User: The target is a bacterial response regulator: MAAHRIMIVDDELDFGTTLAERLELRGFAAKAVGGAEEAMAALAADWRPDVVLLDLMMPGVDGLATLDLIKQRDPGIQVIILTGHGSTESGIIGMQRGLFDYLMKPVDIGELVARINEAGDR

The starting design is a 92-residue minibinder: MSIEEELKEIYLRSKVKTQEDAKEAHREYVEVVKRYFDDKEERRLIRQFLRLLAFALYEGDNSYEELIEELFEDSERVSRLVKKILRIMRSR

Predicted starting complex, target first:
């Protein structure tokens, strides 16, 4: 059983909180934050996820820049993009910046858990 | 039937006009790839490529092909598949 620590970065807090609860029912330690500032604050406070689920469509925040900041802080943190809207350009940039995987909402929870475990076990 | 023939068939019958169409095409591609690749890292890389392919089909934009090939060049089997699929797209 995987016991990975998961941070969900998504400005839709109802979605993030619900997803965190579903992941905790499956044995993960999960925390939802509403944006990049909160995510970086958690890292500075030594709450270090193994995997970050990162949304790209957050108001006033560049999601790809957030990926960069996370990787600069700790290259061992694996980032999975989980977004409702994507593009070839954002996909290429994310892959160049070291994302683990790129997923589109809605996502099956079984598929998401499999991707999280692959990322955390890396 | 070869993986190229299966993926070409999905590509030719796909009418990708919405993001939902692109998501469905991606799901079909992934199911084909699972039958031909067992290695988890190769599957991950191919999933990434197929995500980009689905976006490119929806956008109708081929300008990223060289960058896409570069993203996957370090894995020989994946790179070969990527090049074959991109050649198929050019014939559309």
């Amino acid at each position: 059983m995987a016991a990975h620590r998961i941070m969900i970065v998504d400005d839709e807090l109802d979605f993030g909180t619900t997803l965190a609860e579903r992941l905790e029912l499956r044995g993960f330690a999960a925390k939802a934050v509403g944006g990049a500032e909160e995510a970086m604050a958690a890292l500075a406070a030594d709450w270090r996820p193994d995997v970050v689920l990162l949304d790209l469509m957050m108001p006033g925040v560049d999601g790809l820049a957030t990926l960069d900041l996370i990787k600069q802080r700790d290259p061992g943190i694996q980032v999975i993009i989980l977004t409702g809207h994507g593009s070839t350009e954002s996909g290429i940039i994310g892959m160049q910046r070291g994302l683990f995987d790129y997923l589109m909402k809605p996502v099956d929870i079984g598929e998401l858990v499999a991707r999280i475990n692959e990322a955390g076990d890396r | 039937m070869s993986i190229e023939e299966e993926l070409k068939e999905i590509y030719l019958r796909s009418k990708v006009k919405t993001q939902e169409d692109a998501k469905e095409a991606h799901r079909e591609y992934v199911e084909v790839v699972k039958r031909y690749f067992d290695d988890k890292e190769e599957r991950r890389l191919i999933r990434q490529f197929l995500r980009l392919l689905a976006f490119a089909l929806y956008e109708g934009d081929n300008s990223y092909e060289e960058l896409i090939e570069e993203l996957f060049e370090d894995s020989e089997r994946v790179s070969r598949l990527v090049k074959k699929i991109l050649r198929i797209m050019r014939s559309r």

Where do they meet?

Advisor: The binder's helices 3 and 4, with a little of helix 2, cover the target's Gly86 to Lys105, a stretch of loop, helix and strand. Helix 3 also reaches the target's Arg115, Glu118 and Arg122. All structures and binding effects here are computed and would need experiments to confirm them.

User: The first round changes the binder's arginine 44 to valine and tyrosine 64 to arginine. What happens?

Advisor: Predicted binding is much weaker. In helix 3, Val44 loses arginine's hydrogen bond to the target's Phe100 backbone. In helix 4, Arg64 gains a salt bridge to the target's Glu89 but gives up tyrosine's contact with Thr88. The new charge pair seemingly cannot cover the losses.

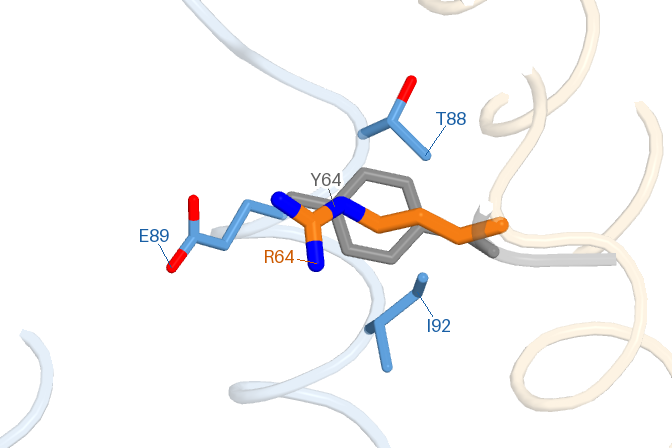
Tyrosine 64 to arginine near Thr88, Glu89 and Ile92, with the old side chain gray, the new one orange and target residues blue. Dashes in these pictures mark polar contacts in a single prediction; a bond that most other predictions lack is treated as absent in the text.

User: What about phenylalanine 55 to leucine and tyrosine 58 to arginine, both in helix 3?

Advisor: The design ranks worse. Phe55 spans the target's Gly86 to Thr88 loop and its strand residues Tyr102 and Met104, while the smaller leucine reaches only the loop. That probably outweighs Arg58's new hydrogen bond to the target's Gly86 backbone.

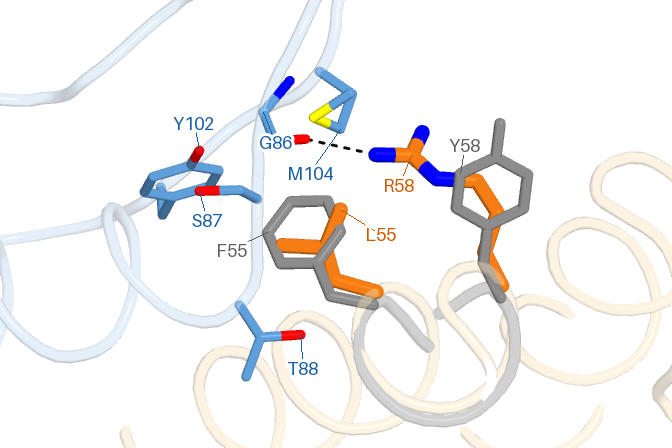
Phenylalanine 55 to leucine and tyrosine 58 to arginine, with the target's Gly86 to Thr88, Tyr102 and Met104.

User: And lysine 23 to glutamine, glutamate 28 to lysine and leucine 67 to glutamine?

Advisor: This ranks better and becomes the best design so far, so all three carry forward. In helix 2, Gln23 keeps lysine's contacts with the target's Met104 and Lys105 backbone, and position 28 makes no lasting contact either way. In helix 4, Gln67 only grazes the target's Ile92, where leucine rested. The contacts don't explain the gain.

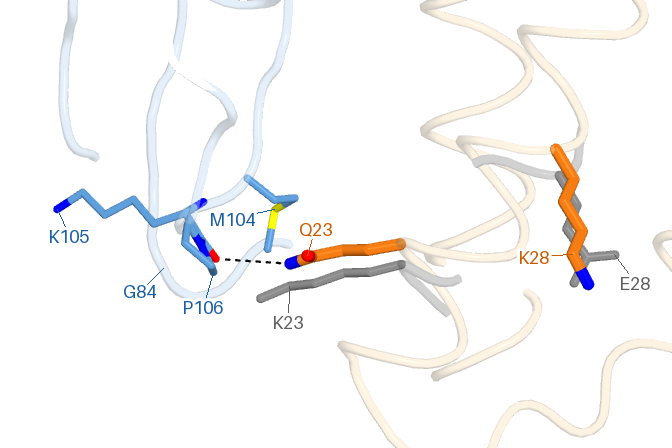
Lysine 23 to glutamine and glutamate 28 to lysine, with the target's Met104, Lys105 and Pro106.

User: From there, arginine 44 to tyrosine and glutamine 48 to methionine?

Advisor: The pair is predicted to destabilize the complex. Tyr44 preserves arginine's contacts with the target's Phe100. Met48, in helix 3, still meets the target's Met95 but cannot supply glutamine's hydrogen bond to the Phe100 backbone, a plausible cost.

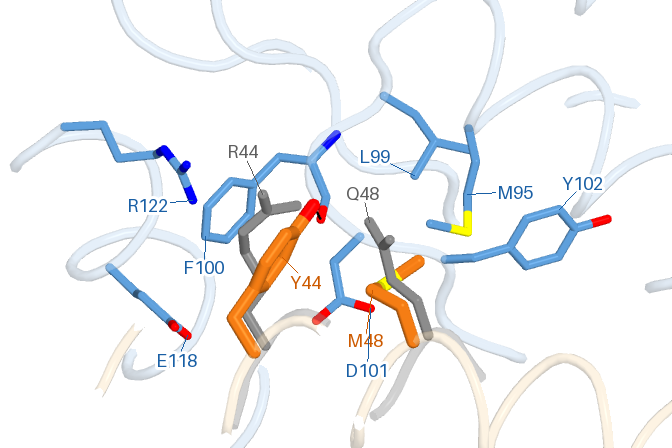
Arginine 44 to tyrosine and glutamine 48 to methionine, near the target's Met95, Phe100 and Asp101.

User: Glutamine 48 to tryptophan, with glutamate 59 to leucine?

Advisor: By the model, it is far less likely to bind. Trp48 keeps the backbone bond and touches more of the target, including Leu99 and Tyr102. But Leu59, in helix 3, loses glutamate's hydrogen bonds to the target's Thr88, and the binder's Ala56 lets go of Thr88 too. Added bulk apparently does not replace this polar anchoring.

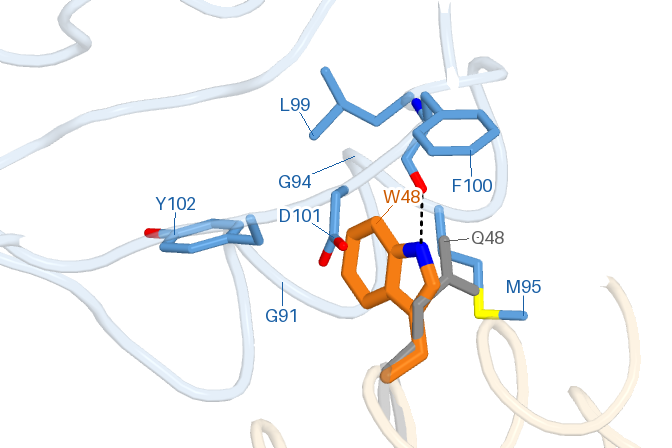
Glutamine 48 to tryptophan, with the target's Met95 and Leu99 to Tyr102.

User: Arginine 47 to tyrosine, and glutamine 67 back to leucine?

Advisor: It ranks far worse. Arg47, in helix 3, forms salt bridges with the target's Asp101 and Glu118, whereas neutral tyrosine holds no lasting contact. Leu67 just brushes the target's Ile92, as glutamine does, so the lost bridges are the likelier cause.

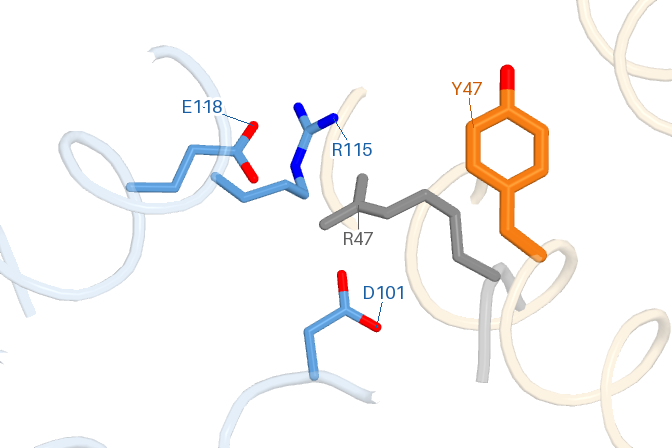
Arginine 47 to tyrosine, near the target's Asp101, Arg115 and Glu118.

User: Glutamate 59 to glutamine and glutamine 67 to aspartate?

Advisor: This is predicted to bind more weakly. Gln59 retains the hydrogen bonds to the target's Thr88, and Asp67 lies against its Ile92. No lost contact explains the result, though a charge beside that greasy side chain may be unfavorable.

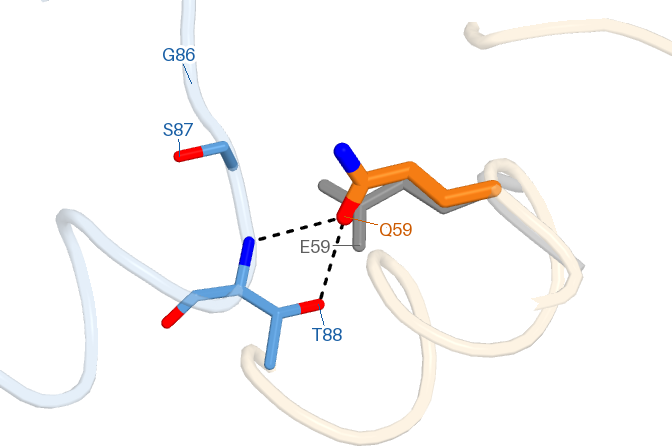
Glutamate 59 to glutamine, beside the target's Gly86, Ser87 and Thr88.

User: Arginine 51 to lysine, phenylalanine 55 to isoleucine and glutamate 59 to arginine?

Advisor: Predicted binding becomes much weaker. In helix 3, Lys51 keeps the charge but loses arginine's hold on the target's Tyr102 backbone and Met104. Ile55 covers less surface than phenylalanine, and Arg59 bonds to the target's Gly86 instead of Thr88. Any of these could contribute.

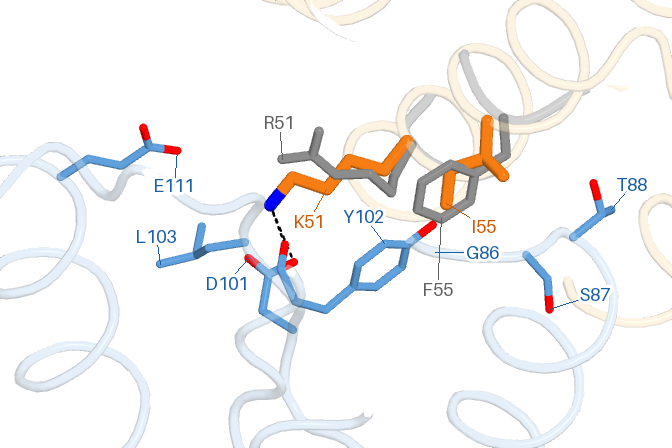
Arginine 51 to lysine and phenylalanine 55 to isoleucine, with the target's Gly86 to Thr88 and Tyr102.

User: Arginine 44 to leucine and arginine 47 to glutamine?

Advisor: The model makes binding far less likely. Leu44 touches the target's Phe100 without the hydrogen bond, and uncharged Gln47 loses the bridges to its Asp101 and Glu118. The binder's Arg51 picks up Asp101 but leaves Met104, apparently a poor exchange.

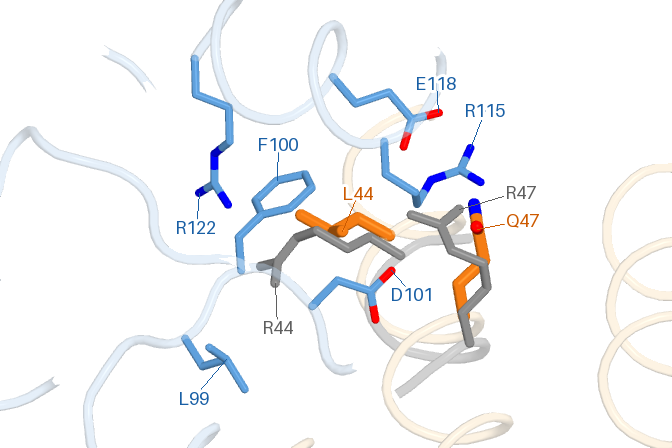
Arginine 44 to leucine and arginine 47 to glutamine, near the target's Phe100, Asp101 and Glu118.

User: Arginine 44 to leucine again, with glutamine 48 to aspartate and tyrosine 64 to asparagine?

Advisor: These are predicted to destabilize the complex greatly. Neither Leu44 nor Asp48 can donate a side-chain hydrogen bond, so the target's Phe100 backbone loses these partners, which probably matters. The shorter Asn64 also drops contact with the target's Glu89.

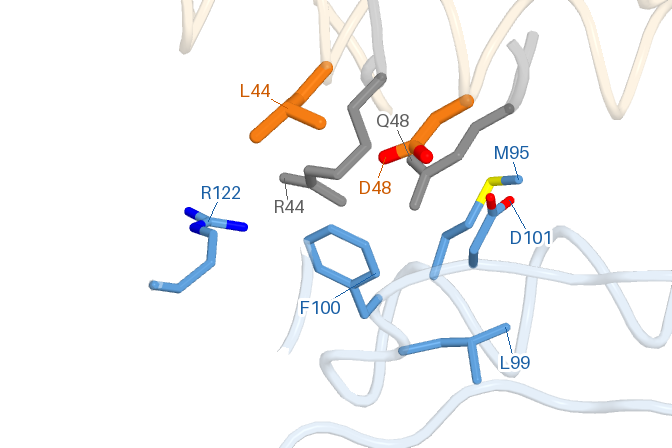
Arginine 44 to leucine and glutamine 48 to aspartate, near the target's Met95, Phe100 and Asp101.

User: Phenylalanine 55 to serine and leucine 71 to serine?

Advisor: The result ranks far worse. Ser55 hydrogen-bonds to the target's Thr88 but gives up the ring's broad coverage. In helix 4, Ser71 hardly reaches the target's Ile92 and Met95, which leucine covers. Small polar groups seem ill suited to these nonpolar surfaces.

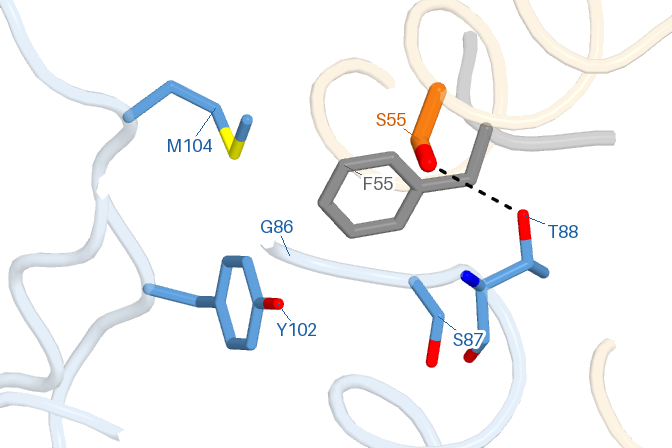
Phenylalanine 55 to serine, with the target's Thr88, Tyr102 and Met104.

User: Phenylalanine 55 to methionine and isoleucine 68 to phenylalanine?

Advisor: Predicted binding is weaker. Flexible Met55 misses the target's Thr88 and Met104. In helix 4, Phe68 adds Thr88 to its contact with the target's Ile92, but the binder's Leu52 loses Ile92, suggesting a disturbed fit.

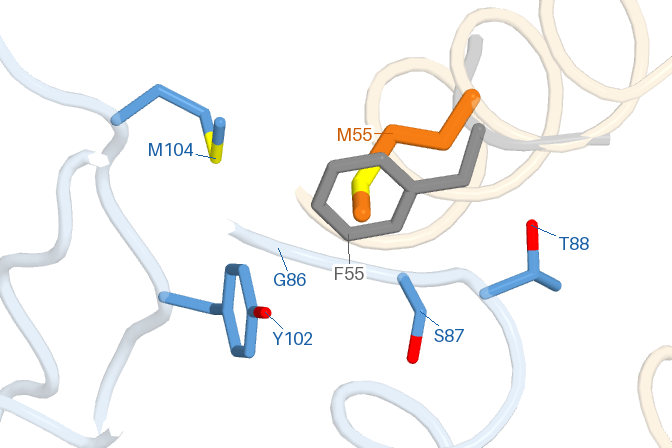
Phenylalanine 55 to methionine, with the target's Gly86 to Thr88, Tyr102 and Met104.

User: Tyrosine 64 to tryptophan and leucine 71 to histidine?

Advisor: By the model, this is less likely to bind. Trp64 keeps the target's Thr88 and Ile92 but not Glu89, and the more polar His71 keeps Met95 but not Ile92. These rings may fit the target's helix less snugly.

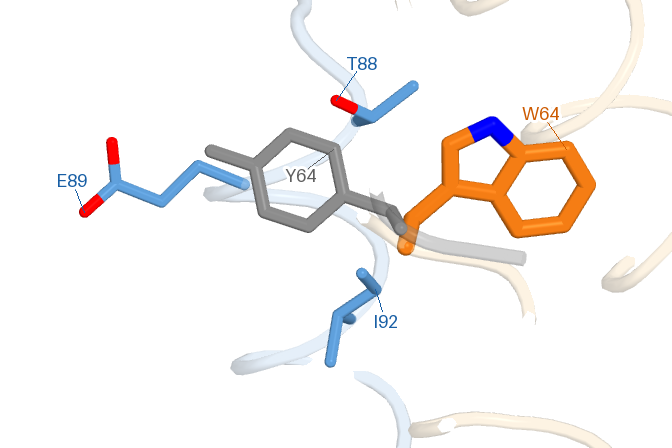
Tyrosine 64 to tryptophan, beside the target's Thr88, Glu89 and Ile92.

User: Phenylalanine 55 and glutamate 59, each to aspartate?

Advisor: The design is predicted to bind much more weakly. Asp59 keeps the bonds to the target's Thr88. Asp55 hydrogen-bonds to the target's Tyr102 but abandons most of the ring's contacts, and the binder's Arg51 loses the Tyr102 backbone. Putting a charge in the ring's place is the likelier problem.

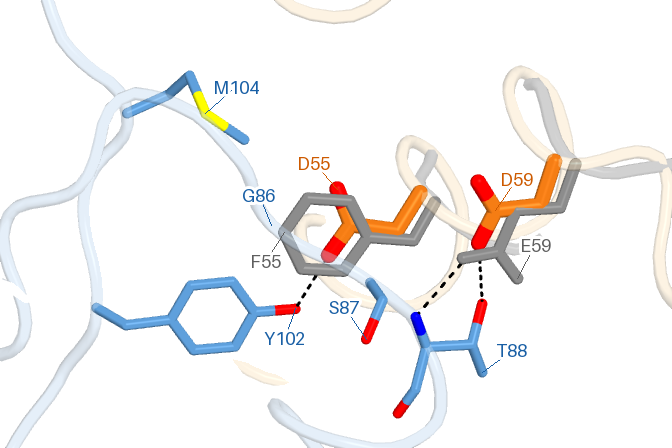
Phenylalanine 55 and glutamate 59 to aspartate, with the target's Ser87, Thr88 and Tyr102.

User: Glutamate 41 to glutamine and phenylalanine 55 to tyrosine?

Advisor: It ranks far worse. Neutral Gln41, in helix 3, loses the salt bridge to the target's Arg122. Tyr55 touches the same residues as phenylalanine, though its hydroxyl could be costly to bury. This round cannot separate the two effects.

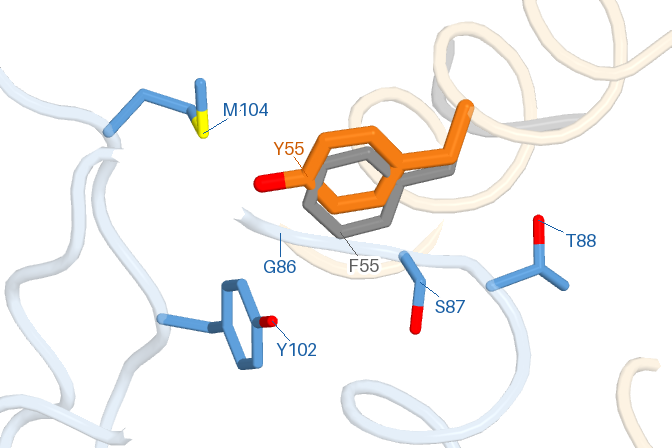
Phenylalanine 55 to tyrosine, with the target's Gly86 to Thr88, Tyr102 and Met104.

User: Arginine 51 to methionine and tyrosine 64 to serine?

Advisor: Together they are predicted to destabilize the complex. Met51 still lies against the target's Tyr102 and Met104 but lacks the backbone hydrogen bond, and little Ser64 scarcely reaches its Thr88 and Ile92. Both losses plausibly count.

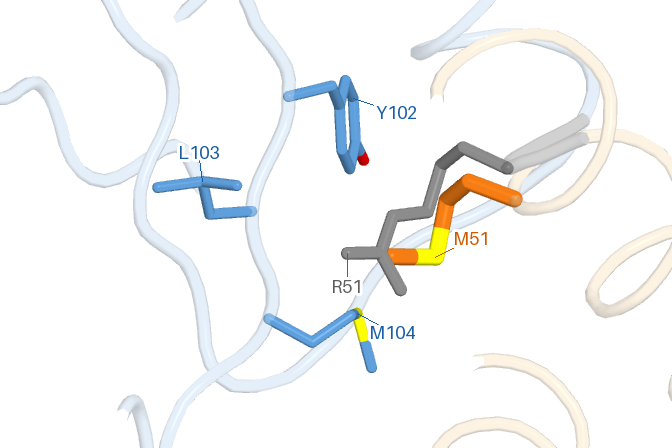
Arginine 51 to methionine, beside the target's Tyr102, Leu103 and Met104.

User: Tyrosine 29 to serine and arginine 80 to lysine?

Advisor: This is predicted to bind more tightly, and both carry forward into the best design so far. Neither position 29, in helix 2, nor 80, in helix 5, makes lasting target contact before or after. Contacts offer no explanation, so the effect may lie within the binder's own fold.

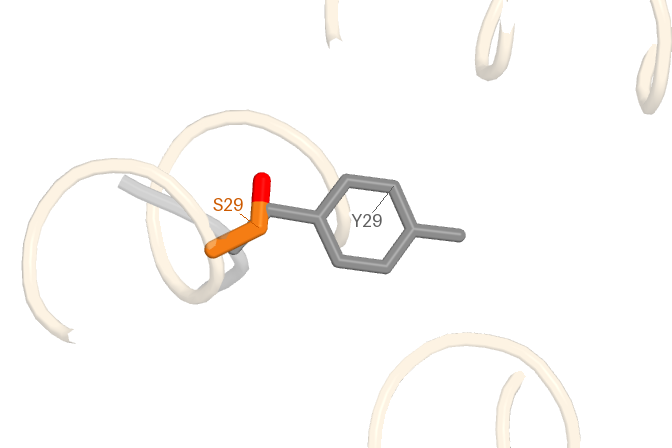
Tyrosine 29 to serine, with no target residue close enough to be drawn.

User: Glutamate 41 to glutamine, arginine 44 to lysine and tyrosine 64 to leucine?

Advisor: The design ranks worse. Leu64 keeps tyrosine's partners, but Gln41 loses the bridge to the target's Arg122, and Lys44 touches its Phe100 without the hydrogen bond. The polar losses are the likelier explanation.

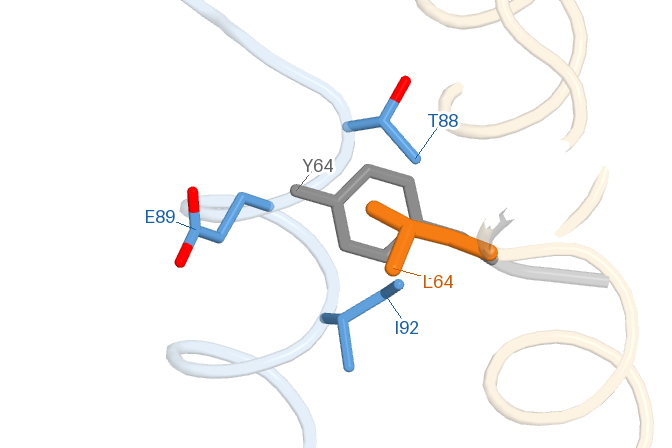
Tyrosine 64 to leucine, beside the target's Thr88, Glu89 and Ile92.

User: Which design is best overall?

Advisor: The one carrying Gln23, Lys28, Ser29, Gln67 and Lys80, which ranks far better than the start and has a confidently predicted interface: MSIEEELKEIYLRSKVKTQEDAQEAHRKSVEVVKRYFDDKEERRLIRQFLRLLAFALYEGDNSYEEQIEELFEDSERVSKLVKKILRIMRSR

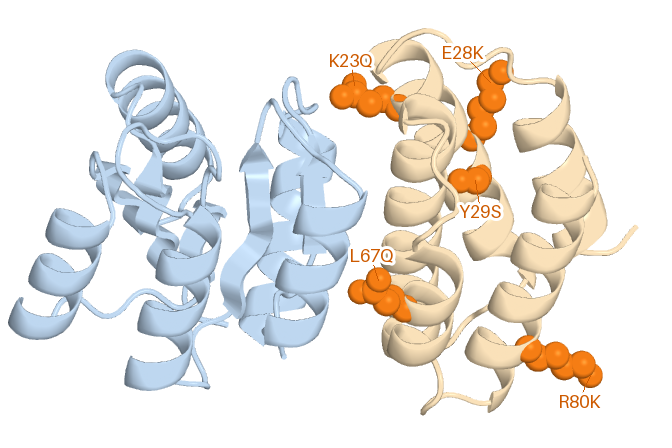
The whole final complex, with the target pale blue, the binder pale orange and side chains that differ from the start as orange spheres.

User: What does this target want from a binder?

Advisor: The predictions favor phenylalanine at binder position 55, spanning the target's Gly86 to Thr88 loop, Tyr102 and Met104. They also favor largely nonpolar cover of the target's Ile92 and Met95 by the binder's Leu52, Tyr64, Ile68 and Leu71.

Around that core, they favor hydrogen bonds from the binder's Arg44 and Gln48 to the target's Phe100 backbone, from Arg51 to its Tyr102 backbone, and from Glu59 to its Thr88. The binder's Arg47 supplies positive charge for the target's Asp101 and Glu118, and Glu41 negative charge for its Arg122.

Since mutations always come in groups, each position's role is an inference. Still, the predictions argue against replacing Phe55, shrinking the nonpolar side chains, removing those charges or trading hydrogen bonds for bulk. Both gains come with these central residues intact and changes at the rim or away from the interface.